Interviewer: The target is a DUF4440 domain-containing protein from Chitinophagaceae, possibly just one domain of it.

Target sequence: MKNWILLLLICFAVPAFAQNSNEQQILTMLDAQVKEWNKGNIAGYMHGYWENDSLLFIGSNGPRYGYTTTLKRYQQAYPDKAHMGTLTSTITSMKQLSPEYYFIVGKWALKRSAGNVSGSYTLLLRKINDVWVIVCDHSS

Starting minibinder: NENDPNQTLAQVLEEVIAALTPEQQEAVRKAVGPETWKKLEASTNAEVRGFLRRRATYTVPLHGAGALSEEQLVRALKGTAEEAVERAQ

Designer: All structures and outcomes here are computed predictions, so real binding may differ.

Interviewer: Would F51->M + L62->E leave the binder binding any differently from the starting design, our reference?

Designer: Yes, far more weakly, by prediction. In the binder's fourth helix, F51 rests against target E51, while L62 grazes target T28 and V131. The candidate has no reliable placement. Losing the aromatic ring or putting a charge beside valine could each be responsible.

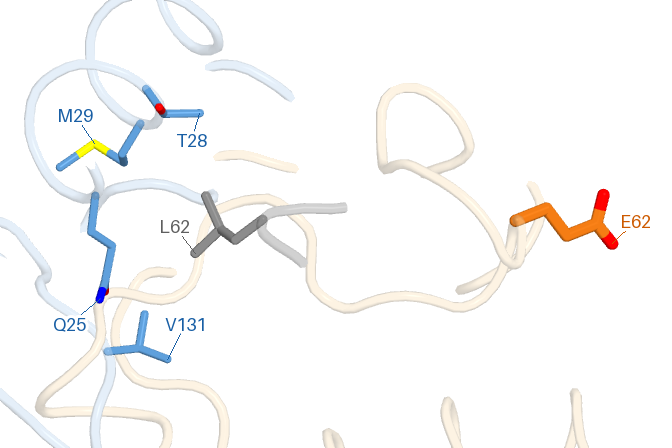
L62->E, laid onto the earlier pose near target Q25, T28, M29 and V131, with old side chains gray, new ones orange and target residues blue. Throughout, dashed lines are the polar contacts of just the one model drawn; only those that persist from model to model count as bonds in the text.

Interviewer: Could F51->L + Y58->G give a tighter hold?

Designer: No, a much looser one is predicted, with no dependable pose. Binder Y58 lies against target M29, H47, G48 and V131. Glycine removes that whole side chain and tends to destabilize helices, though the ring lost from binder F51 may matter too.

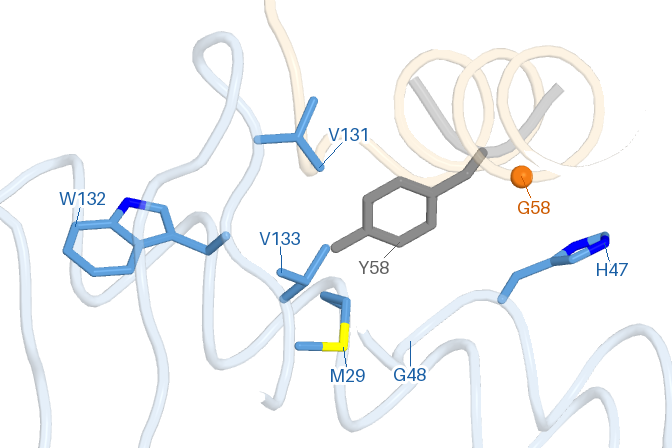
Y58->G with target M29, H47, G48 and V131.

Interviewer: How does T59->I + P61->Y look for binding?

Designer: Promising: predicted binding improves, and this becomes the reference. Both sit in the fourth helix. Isoleucine packs against target V131, which threonine only brushed, and tyrosine reaches target A32, where proline had no steady contact. Added nonpolar contact plausibly outweighs the loss of binder R55's hydrogen bond to the target H47 backbone, but I can't divide the credit.

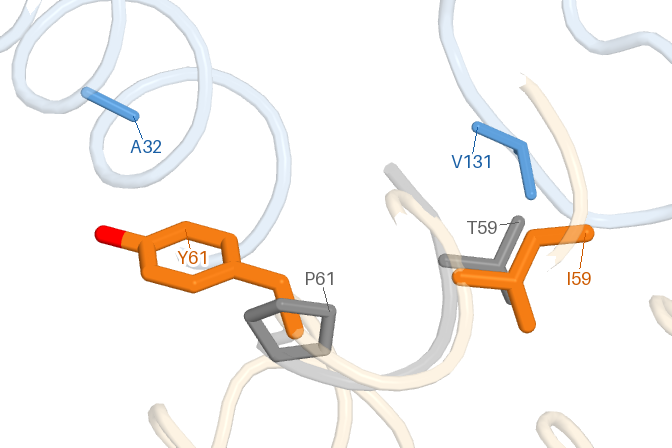
T59->I + P61->Y with target A32 and V131.

Interviewer: Does R55->S + R75->K leave binding intact?

Designer: No, it severely impairs modelled binding, leaving the placement uncertain. Binder R55 only skims target W50, E51 and V133, but R75, in the fifth helix, forms a salt bridge with target D130. Lysine keeps the charge, so arginine's reach and shape may matter, or R55 contributes more than its light contacts suggest.

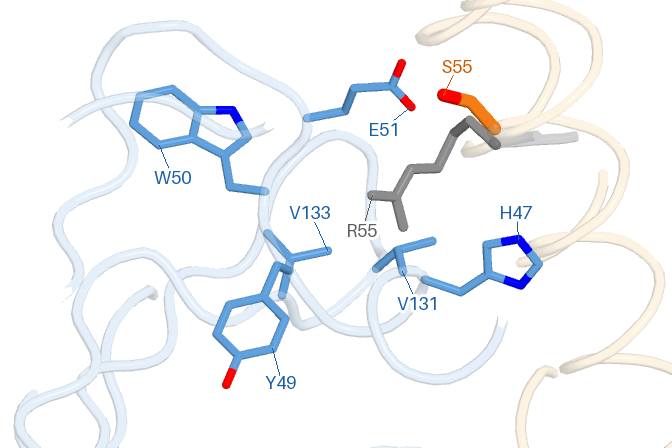
R55->S with target H47, W50, E51 and V133.

Interviewer: What does Q11->E + A19->S do to affinity?

Designer: It leaves predicted affinity about the same, and the reference stays. Both positions are in the binder's first helix, with no steady target contact before or after.

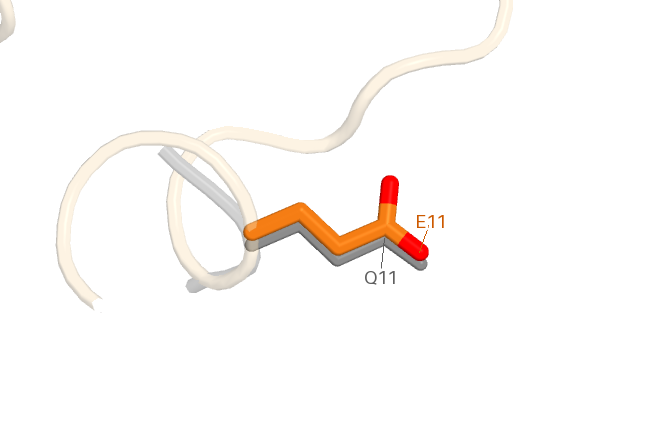
Q11->E, with no target residue close enough to draw.

Interviewer: Any binding penalty from T80->S + R87->E?

Designer: Yes, a large predicted penalty, and no trustworthy pose. In the binder's fifth helix, T80 just grazes target N129, while R87 hydrogen-bonds to the backbone of target E51. Glutamate cannot donate that bond and brings negative charge toward an acidic residue, making it the likelier cause.

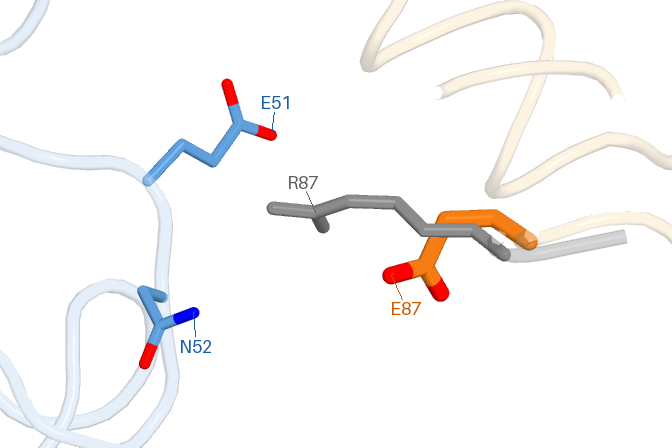
R87->E with target E51 and N52.

Interviewer: Would R54->W + R55->K change how the binder binds?

Designer: Yes, it is expected to bind far more weakly, with no clear docking position. Binder R54 lies against target E51 and forms a salt bridge with it, which bulky, neutral tryptophan cannot do. Lysine preserves the neighboring R55's charge, but may carry a cost of its own.

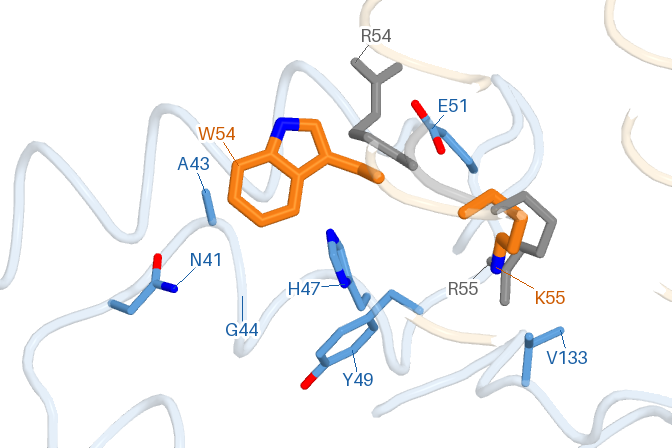
R54->W + R55->K with target H47, Y49, E51 and V133.

Interviewer: Could L62->M + R75->W tighten the hold?

Designer: No, the modelled hold is much looser and the pose unresolved. Binder L62 now sits against target Q25, and methionine is a fairly mild replacement. I suspect tryptophan more, since it cannot reproduce R75's charge pairing with target D130.

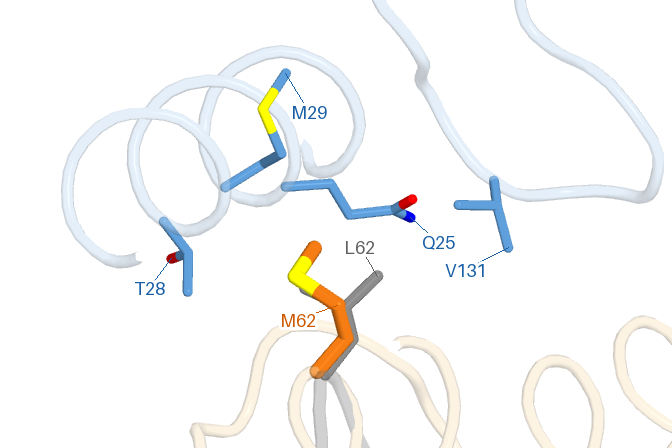
L62->M with target Q25, T28, M29 and V131.

Interviewer: How does R54->S + I59->M look?

Designer: Poor; predicted binding deteriorates sharply, and no placement is convincing. Serine is short and uncharged, giving up binder R54's salt bridge to target E51, as tryptophan did. Methionine might also fit target V131 less well than isoleucine.

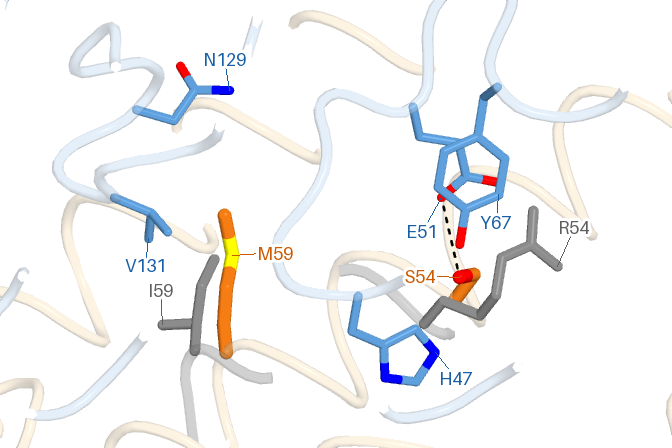
R54->S + I59->M with target H47, E51, N129 and V131.

Interviewer: Does A67->L + T80->Y preserve binding?

Designer: Yes, predicted binding is essentially untouched, so the reference stands. Binder loop residue A67 contacts target Q25 and T28; leucine contacts Q24 and T28 instead. Tyrosine settles against target N129, which T80 only brushed. Binder R55 regains its H47 bond and forms a salt bridge with target E51, and L62 reaches target V131, while binder L68 loses target Q25. Extra contacts evidently need not bring a gain.

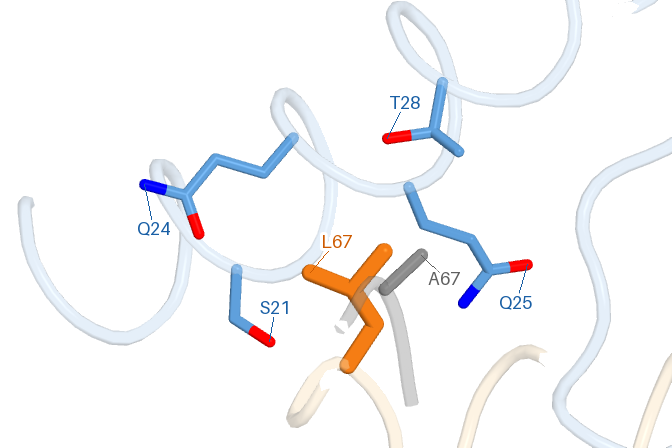
A67->L with target S21, Q24, Q25 and T28.

Interviewer: What does N45->D + I59->T do to affinity?

Designer: It raises predicted affinity, giving a new reference. Binder loop position 45 has no steady target contact either way, and the restored threonine only skims target V131. Elsewhere, binder R55 recovers its bond to the target H47 backbone and leans on E51, L62 meets V131, and L68 leaves Q25. Similar shifts brought no gain in the previous candidate, so the contacts don't fully explain this. Isoleucine, though, appears dispensable.

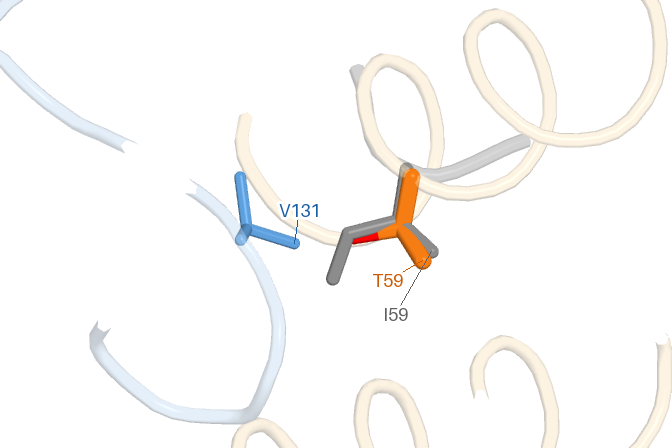
I59->T with target V131.

Interviewer: Any penalty from T57->S + A65->E?

Designer: None; it's a predicted bonus, and this becomes the reference. Both are in the fourth helix, where position 57 makes no steady target contact before or after. A65 barely reached target T28, whereas the longer glutamate lies against it. That may explain the gain, although neither edit appears alone.

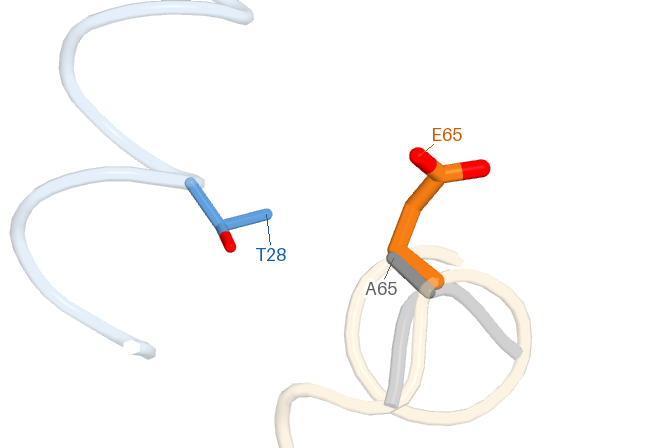
A65->E with target T28.

Interviewer: Would Y58->Q + R75->E make the binder bind any differently?

Designer: Yes, far more weakly in the prediction. Glutamine hydrogen-bonds to the target H47 backbone but gives up tyrosine's packing against H47 and V131. Glutamate puts negative charge beside target D130, replacing a salt bridge with likely repulsion. Binder L62 also loses V131. New packing by binder R54 on target H47 and E51, and by R55 on H47, apparently can't compensate.

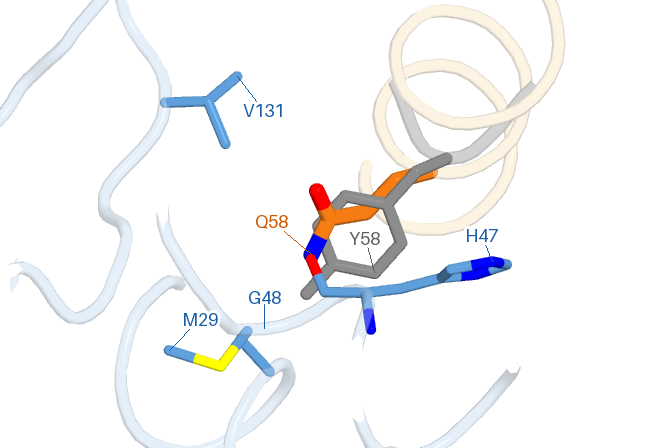
Y58->Q with target M29, H47, G48 and V131.

Interviewer: Could L68->R + A76->N give a tighter hold?

Designer: No, a far looser one is expected, without a credible pose. Binder L68, in the loop, lightly touches target Q25, D130 and V131; A76, in the fifth helix, grazes N129, D130 and V131. Larger polar side chains might crowd this region or disturb the binder's fold, but such faint contacts leave the cause open.

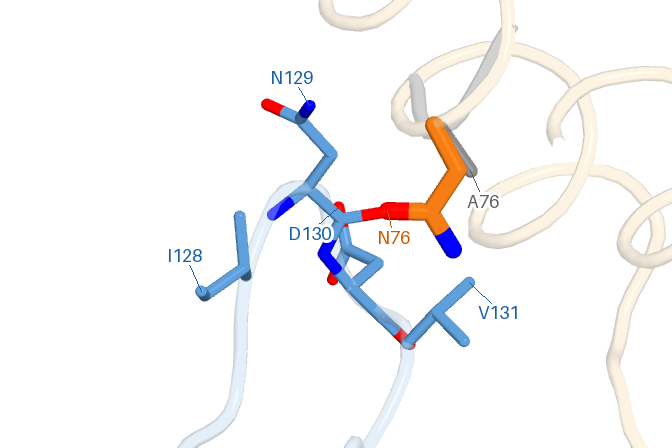
A76->N, laid onto the earlier pose near target I128, N129, D130 and V131.

Interviewer: How does Y58->S + A67->N look for binding?

Designer: Poor; computed binding falls steeply and the placement becomes unreliable. Serine cannot cover target H47 and V131 as tyrosine does, and asparagine adds polar bulk where alanine meets target Q25 and T28. Position 67 tolerated leucine, while every candidate replacing Y58 fares badly, so I lean toward the missing ring.

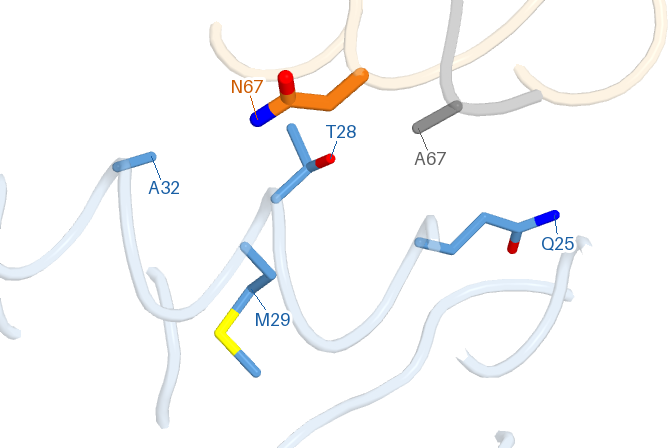
A67->N with target Q25, T28, M29 and A32.

Interviewer: Does F51->L + R75->Q leave binding intact?

Designer: No, predicted binding is badly impaired, with no settled pose. Leucine lacks the flat face that binder F51 presents to target E51, and neutral glutamine cannot form R75's salt bridge with target D130. Either could account for it.

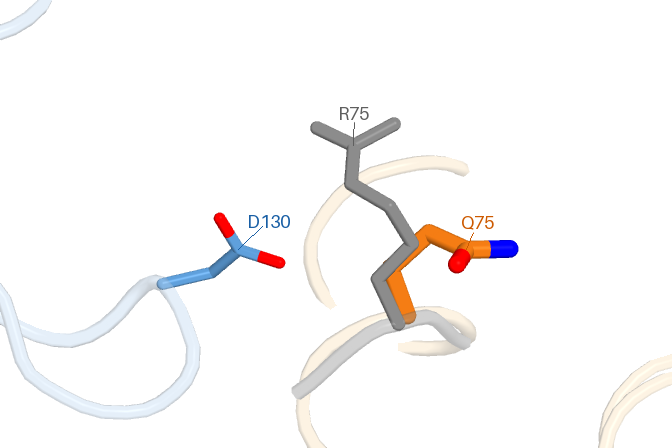
R75->Q with target D130.

Interviewer: Which design comes out best overall?

Designer: The reference carrying N45->D + T57->S + P61->Y + A65->E. It is predicted to bind far better than the start, with a confidently modelled interface.

Final sequence: NENDPNQTLAQVLEEVIAALTPEQQEAVRKAVGPETWKKLEASTDAEVRGFLRRRASYTVYLHGEGALSEEQLVRALKGTAEEAVERAQ

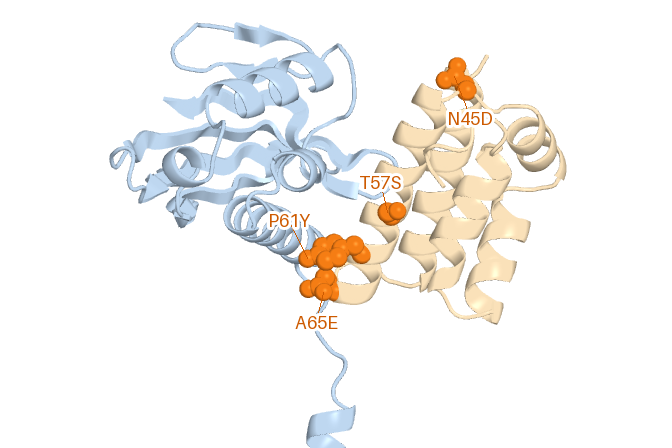
The final complex, with the target pale blue, the binder pale orange and side chains that differ from the start as orange spheres.

Interviewer: What does this target want from a binder?

Designer: The predictions favor arginines facing its acidic loop residues: binder R54 pairing with target E51, R75 pairing with D130, and R87 bonding to the E51 backbone. Binder R55 bonds to the target H47 backbone, and E83 to target N129.

They also favor broad packing from the fourth helix: aromatic F51 against target E51, aromatic Y58 over H47 and V131, and nonpolar L62 against Q25 and V131. The best design extends this with Y61 on target A32 and a long side chain, E65, on T28, next to binder A67.

They disfavor replacing those arginines, especially with acids, removing the rings at binder positions 51 and 58, and putting larger polar residues at 68 and 76. Because the edits come in pairs, each position's individual importance remains an inference.